The target is a bacterial acylphosphatase.

Target sequence: MTIQNHRLHAFVSGKVQGVFYRASTEEQAKRIGLNGWVRNLTDGRVELVAVGDEDKLKQLLDWCYKGPENASVKDIHAVWDNTSEIYDDFKQRETC

Starting nanobody, numbered sequentially along the chain: EVQLVESGGGLVQPGGSLRLSCAASGFTSSDYAMAWFRQAPGKEREFVAESITPRVLVYGASVVGRFTMSRDDSKNTVYLQMNSLRAEDTAVYYCAAGKRSAGGYSFAYWGQGTLVTVSS

This is the structural model for those sequences.
Amino acid sequence: MTIQNHRLHAFVSGKVQGVFYRASTEEQAKRIGLNGWVRNLTDGRVELVAVGDEDKLKQLLDWCYKGPENASVKDIHAVWDNTSEIYDDFKQRETC
Amino acid sequence: EVQLVESGGGLVQPGGSLRLSCAASGFTSSDYAMAWFRQAPGKEREFVAESITPRVLVYGASVVGRFTMSRDDSKNTVYLQMNSLRAEDTAVYYCAAGKRSAGGYSFAYWGQGTLVTVSS
Repeated sequence: MTIQNHRLHAFVSGKVQGVFYRASTEEQAKRIGLNGWVRNLTDGRVELVAVGDEDKLKQLLDWCYKGPENASVKDIHAVWDNTSEIYDDFKQRETC
Repeated sequence: EVQLVESGGGLVQPGGSLRLSCAASGFTSSDYAMAWFRQAPGKEREFVAESITPRVLVYGASVVGRFTMSRDDSKNTVYLQMNSLRAEDTAVYYCAAGKRSAGGYSFAYWGQGTLVTVSS
């Protein structure tokens, strides 16, 4: 039996580093009940993967375009997918 | 009264392009997430693309890199530019709208659809 979840893979641009965006994203994903990860990119963007229920992923994405108070989100480009990837937590990852 | 009207569908050869339009009336589209869905015969409706705002875009994995969605809120119109079309893209394409709100949203308004057929 293949387990399939919905997967959101998103790239967030703007004033999104040094404003607690990663930590706030982790907190929101955990509160919503999503697993995955978030990280900074050396080009200034934030990248995240979240896996879970479609409605919960929409909630996270809705939060992401607002971001924490000091962030200024310019653009989000994302891909919806189905996946057999399994995550058991949501964590910040190192800048890549 | 809220209406969404798709246009631009038709018959096209594999590798070809089409541009779909969706004209909205009866509401201000800038308050709404706008989306394209498609449904092939005998299959479930499939998400194609969504513009939550003009700058927040989401694509289905099967179309990313080939389709480009845009919106012009001054005309209450969204577009879907479909390039590198394949037989698997054959479907009725639907425009949908949902008002953005805290905690998420669902698409409450749907157009009647426009048929895209990709065949030689």

All structures and effects described here come from computational predictions of the binding interface, not from measurements.

## Design 1: position 59

When tyrosine 59 to isoleucine is introduced into CDR2 of the starting binder, predicted binding improves. Both residues form backbone hydrogen bonds with the target's Ala78 and Trp80, in a strand. Isoleucine also packs against the target's Val79, and this added hydrophobic contact probably explains the gain. This design becomes the reference, the best so far.

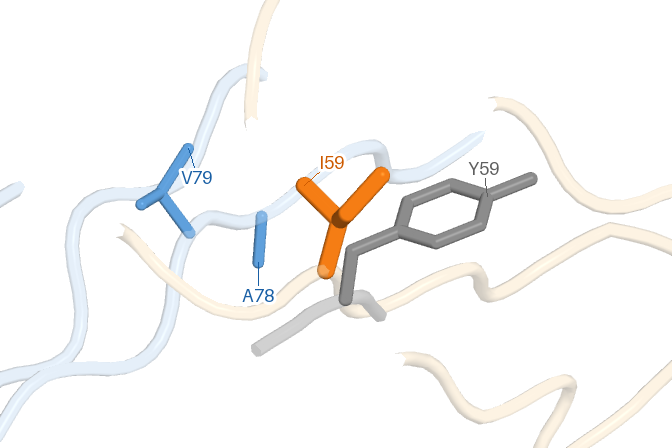
Tyrosine 59 to isoleucine beside target Ala78 and Val79, with the old side chain gray, the new one orange and the target blue. Each close-up shows one of several predicted models, with close polar atoms joined by dashes; a bond that most other predictions lack is treated as absent in the text.

## Design 2: position 56

Between the reference and a variant with valine 56 to leucine in CDR2, the predictions favor the reference by far. Both side chains touch the target's Leu61, Tyr65 and Ile76, and the binder's Thr53 now reaches Tyr65. The contacts do not explain the drop, though leucine may fit this hydrophobic patch awkwardly.

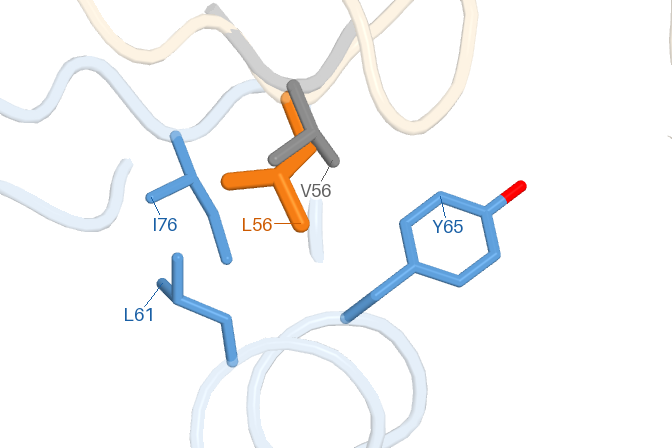
Valine 56 to leucine, with target Leu61, Tyr65 and Ile76.

## Design 3: position 56

Swapping valine 56 to alanine is predicted to be detrimental. Alanine keeps the target's Ile76 but loses Leu61 and Tyr65, although the binder's Thr53 again picks up Tyr65. A lone methyl group seems too small to cover the patch, and valine stays.

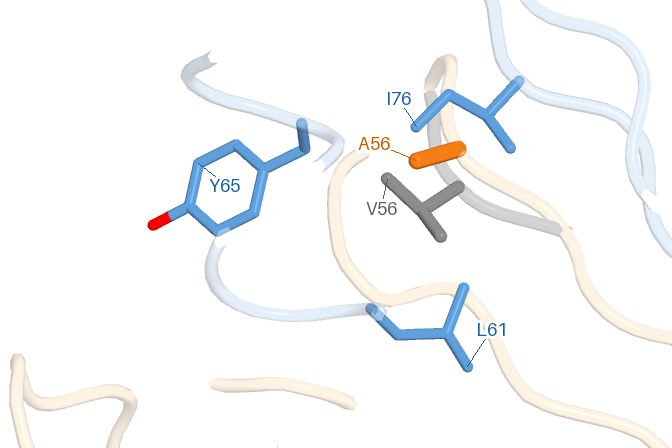
Valine 56 to alanine, with target Leu61, Tyr65 and Ile76.

## Design 4: positions 50 and 59

With glutamate 50 to threonine and isoleucine 59 to valine, both in CDR2, predicted binding declines. Neither residue at 50 contacts the target steadily, and Val59 keeps isoleucine's contacts. The binder even gains a salt bridge from Arg55 to the target's Asp75, and packing from Tyr105 to the target's Lys58. The decline is unexplained, and both swaps are dropped.

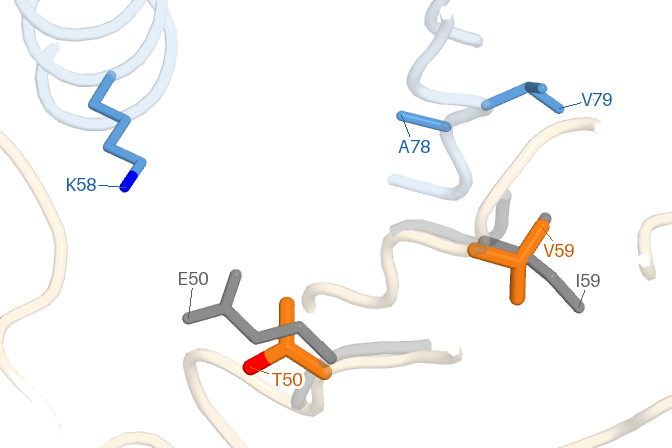
Isoleucine 59 to valine and glutamate 50 to threonine, with target Lys58, Ala78 and Val79.

## Design 5: positions 50, 57 and 59

Set against a variant with glutamate 50 to tyrosine, leucine 57 to histidine and isoleucine 59 to leucine, the reference is expected to bind far better. In the reference, binder residues 57 and 59 make backbone bonds to the target's Ile76, Ala78 and Trp80. The variant cannot be placed reliably on the target, so the responsible swap is unknown.

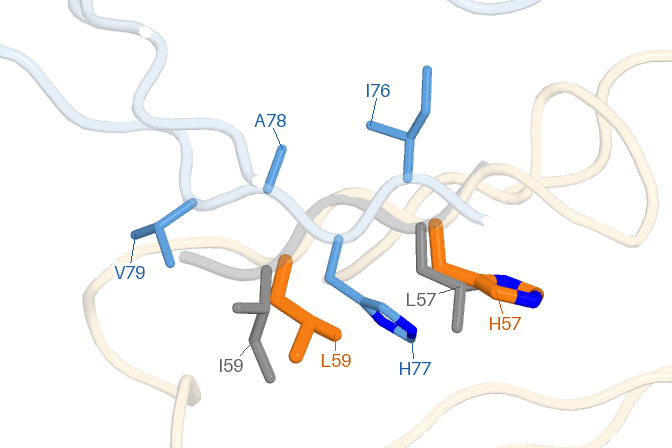
Isoleucine 59 to leucine and leucine 57 to histidine, with target Ile76, His77, Ala78 and Val79.

## Design 6: position 55

For arginine 55 to asparagine in CDR2, the computed effect is negligible. Arginine lies against the target's Lys74, whereas asparagine touches and hydrogen-bonds to its Asp75. Both keep the backbone bond to the target's Ile76. One side-chain contact apparently substitutes for another, and the reference stands.

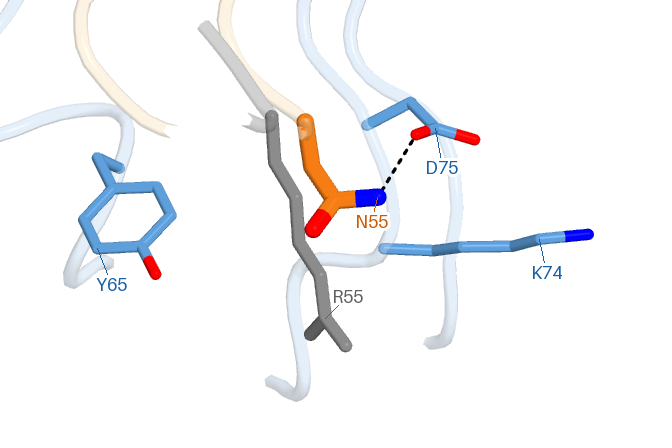
Arginine 55 to asparagine, with target Tyr65, Lys74 and Asp75.

## Design 7: positions 57 and 104

When leucine 57 to threonine and, in CDR3, glycine 104 to arginine enter the reference, predicted binding improves. Thr57 keeps the backbone bonds to the target's Ile76 and Ala78, and replaces packing on its His77 with a hydrogen bond. Threonine suits strands, which may help. Arg104, like glycine, has no steady partner, while the binder's Tyr105 gains contact with the target's Lys58. The swaps share the credit, and both enter the new reference.

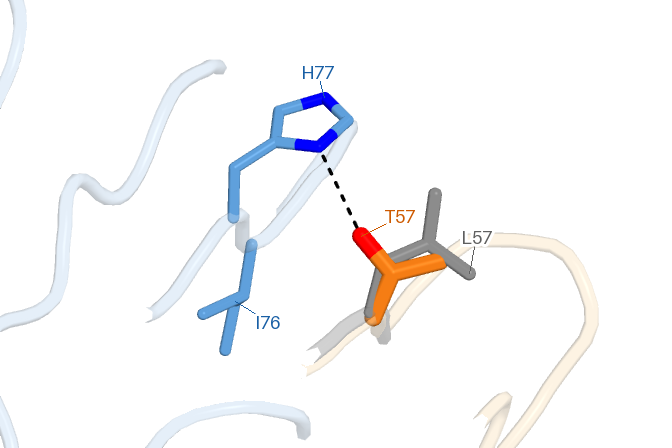
Leucine 57 to threonine, with target Ile76 and His77.

## Design 8: positions 55, 56 and 103

Comparing the reference with a variant carrying arginine 55 to phenylalanine, valine 56 to serine and, in CDR3, glycine 103 to lysine, the predictions prefer the reference. Phe55 loses hydrogen bonds to the backbone of the target's Lys74 and Ile76. Ser56 hydrogen-bonds to Ile76 but gives up the target's Leu61 and Tyr65. Lys103, like glycine, only grazes the target's Asp62. The CDR2 losses plausibly outweigh the gains, which include a salt bridge from the binder's Arg104 to the target's Asp55.

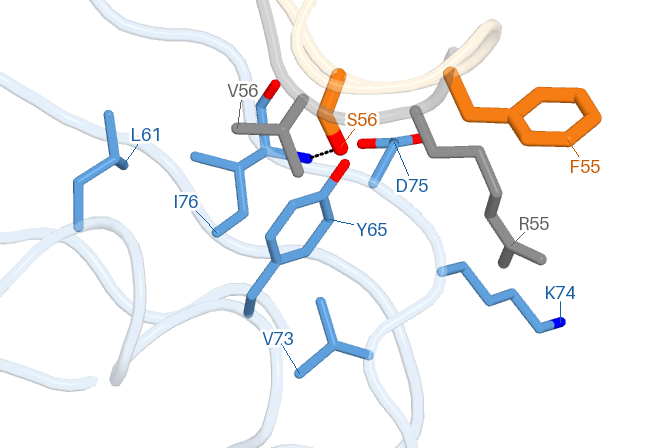
Arginine 55 to phenylalanine and valine 56 to serine, with target Leu61, Tyr65 and Val73 through Ile76.

## Design 9: positions 55, 98 and 106

Combining arginine 55 to lysine with the CDR3 swaps glycine 98 to alanine and serine 106 to threonine is predicted to be beneficial. Lys55 keeps the backbone bond to the target's Ile76 and trades a hydrogen bond to Lys74 for packing on Lys74 and Tyr65, probably through its flexible carbon chain. Binder positions 98 and 106 make no steady contact before or after.

Elsewhere, the binder's Glu50 forms a salt bridge with the target's Lys58, and its Arg104 touches the target's Glu54 and makes a backbone hydrogen bond to Asp55. The binder loses Thr57's bond to His77 and Tyr105's packing on Lys58. No swap can be credited alone, and all three pass into the new reference.

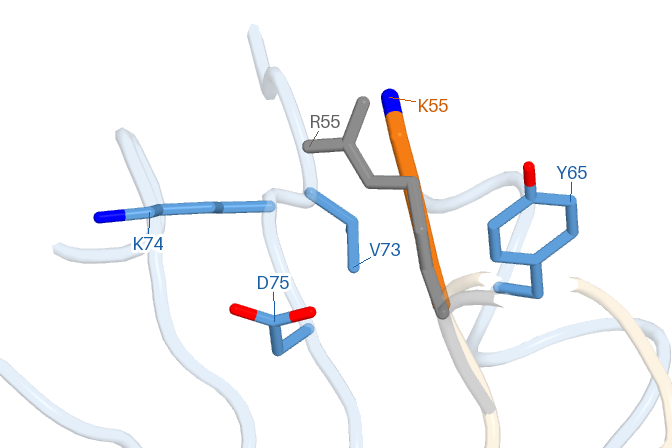
Arginine 55 to lysine, with target Tyr65, Val73, Lys74 and Asp75.

## Design 10: positions 56 and 103

With valine 56 to alanine and glycine 103 to serine, predicted binding falls steeply. Ala56 again loses the target's Leu61 and Tyr65, and Ser103 only brushes its Gln59. The binder shifts, its Lys55 leaving Tyr65 and its Arg104 losing the Glu54 contact and the backbone bond to Asp55. Alanine was unfavorable alone in design 3, so it likely contributes here.

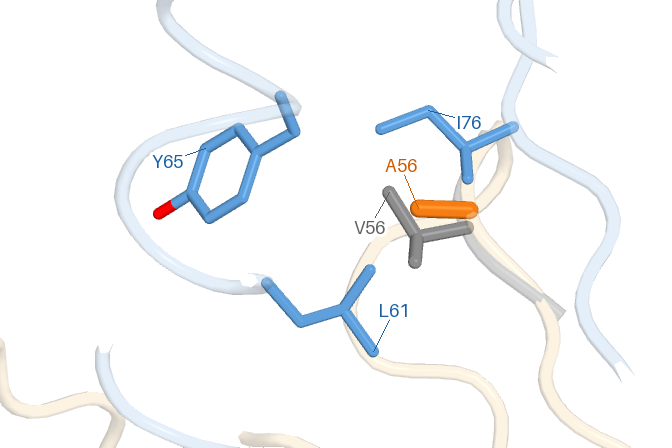
Valine 56 to alanine, with target Leu61, Tyr65 and Ile76.

## Design 11: position 103

Of the reference and the glycine 103 to arginine variant, the reference is the better predicted binder. Glycine skims the target's Asp55, Lys58 and Gln59, while arginine finds no steady partner. The binder's neighboring Arg104 loses its Glu54 contact and backbone bond to Asp55. Glycine may permit a loop shape that holds Arg104 against this helix.

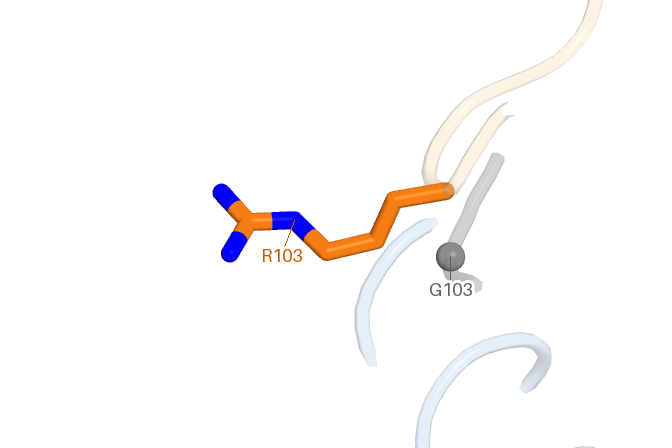
Glycine 103 to arginine, with the old binder laid onto the new pose and no target residue close enough to draw.

## Design 12: position 56

The swap valine 56 to phenylalanine is computed to be highly detrimental. Valine nestles against the target's Leu61, Tyr65 and Ile76, but the variant yields no trustworthy binding arrangement. The ring is probably too bulky, consistent with leucine's result.

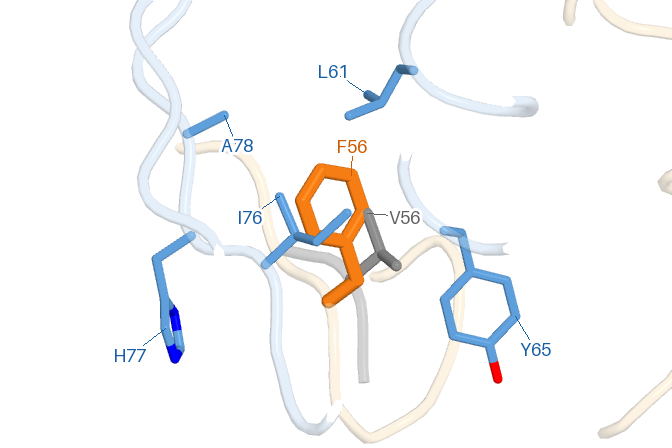
Valine 56 to phenylalanine, laid onto the earlier design's pose, with target Leu61, Tyr65, Ile76, His77 and Ala78.

## Design 13: position 52

When isoleucine 52 to tryptophan is introduced in CDR2, predicted binding weakens. Tryptophan keeps isoleucine's contact with the target's Leu61 and adds Lys58 and Asp62. The binder's Tyr105 also packs on Lys58, while its Arg104 exchanges the Glu54 contact and backbone bond for a salt bridge to the target's Asp55. The large ring may displace CDR3, so extra contacts need not mean a better fit.

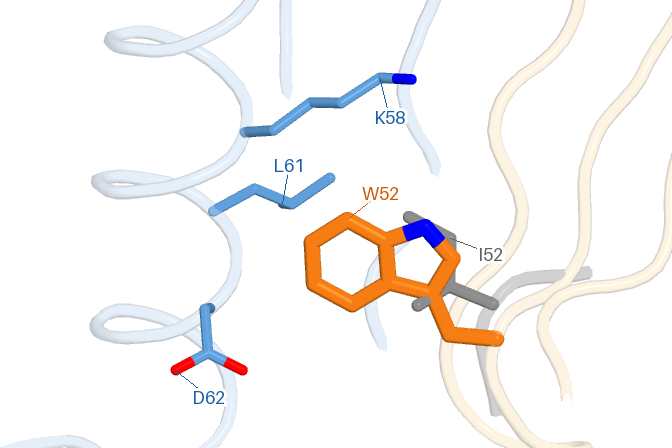
Isoleucine 52 to tryptophan, with target Lys58, Leu61 and Asp62.

## Design 14: positions 50, 52 and 103

Between the reference and a variant with glutamate 50 to tyrosine, isoleucine 52 to glutamate and glycine 103 to asparagine, the reference is predicted to bind much better. Tyr50 cannot keep the salt bridge to the target's Lys58. Glu52 gives up the target's Leu61 and brings a negative charge near its Asp62. Asn103 makes only glancing contact, and the binder's Lys55 and Arg104 both lose contacts. Lost attraction and new repulsion are plausible causes, though neither is isolated.

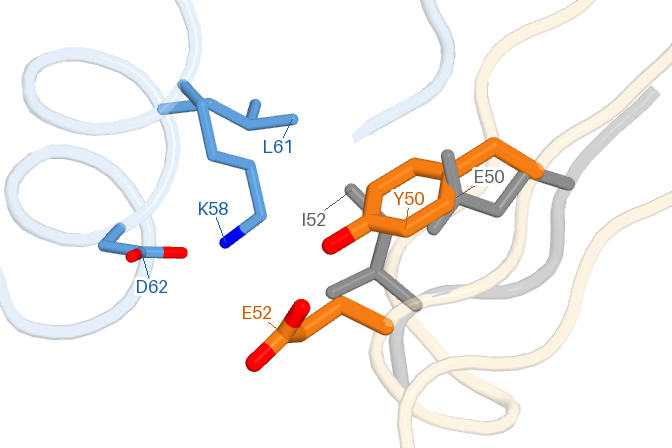
Isoleucine 52 to glutamate and glutamate 50 to tyrosine, with target Lys58, Leu61 and Asp62.

## Design 15: positions 56 and 103

Pairing valine 56 to isoleucine with glycine 103 to serine is predicted to be detrimental. Ile56 keeps valine's partners, Ser103 settles against the target's Gln59, and Arg104 gains a salt bridge to its Asp55. However, the binder's Ile52, Lys55 and Arg104 lose the target's Leu61, Lys74 and Glu54, respectively. Either enlarged residue could be nudging its neighbors away.

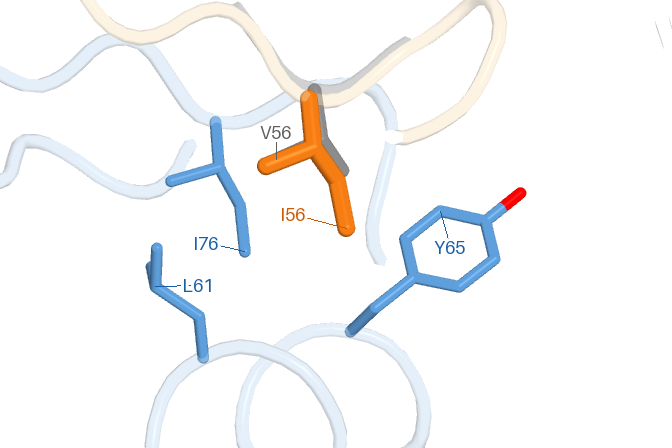
Valine 56 to isoleucine, with target Leu61, Tyr65 and Ile76.

## Design 16: positions 55, 59 and 104

With lysine 55 to tyrosine, isoleucine 59 to histidine and arginine 104 to alanine, predicted binding drops sharply. None of the new residues touches the target steadily. These positions lose their backbone bonds to the target's Ile76, Ala78, Trp80 and Asp55, along with their packing. Several anchors go together, so the blame cannot be divided.

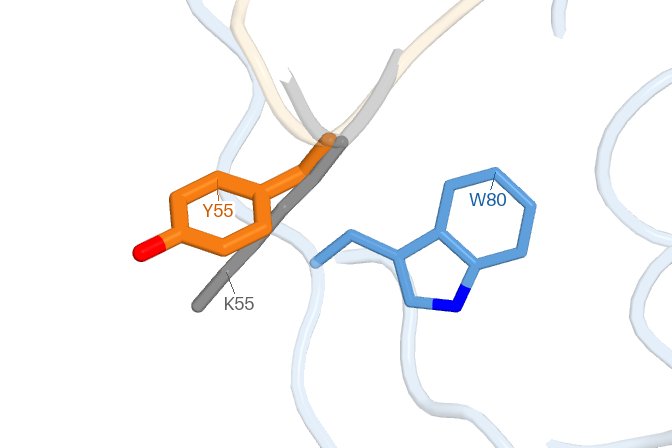
Lysine 55 to tyrosine, with the old binder laid onto the new pose and target Trp80 drawn.

## What the target wants

Design 9 is the best overall, predicted to bind far better than the start, with a confidently modelled interface. It carries Lys55, Thr57, Ile59, Ala98, Arg104 and Thr106.

Final sequence: EVQLVESGGGLVQPGGSLRLSCAASGFTSSDYAMAWFRQAPGKEREFVAESITPKVTVIGASVVGRFTMSRDDSKNTVYLQMNSLRAEDTAVYYCAAAKRSAGRYTFAYWGQGTLVTVSS

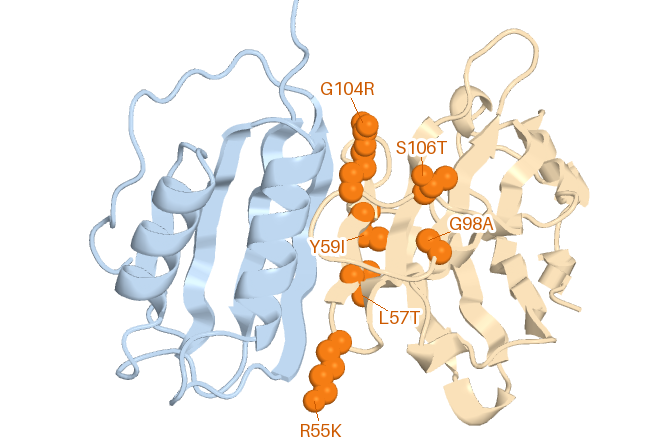
The final complex, with the target pale blue, the binder pale orange and the changed side chains as orange spheres.

The predictions favor a CDR2 that pairs with the target's strand, with binder residues 55, 57, 59 and framework Ala61 bonding to the backbone of Ile76, Ala78 and Trp80. Beta-branched Thr57 and Ile59 suit this stretch, while the binder's Val58 and Val64 add hydrophobic packing. Position 55 accommodates lysine, arginine or asparagine, whereas aromatics there appear only in poorer combinations.

The target's Leu61, Tyr65 and Ile76 call for closely fitted hydrophobic contact. Valine at binder position 56 outperforms the smaller and larger replacements, supported by Ile52, Thr53 and Lys55. Along the helix, the predictions favor complementary charge: binder Glu50 opposite the target's Lys58, and binder Arg104 beside its Glu54 and Asp55, with Gly103 retained.

They argue against resizing binder residue 56, putting a bulky ring or a negative charge at 52, and adding a side chain at 103.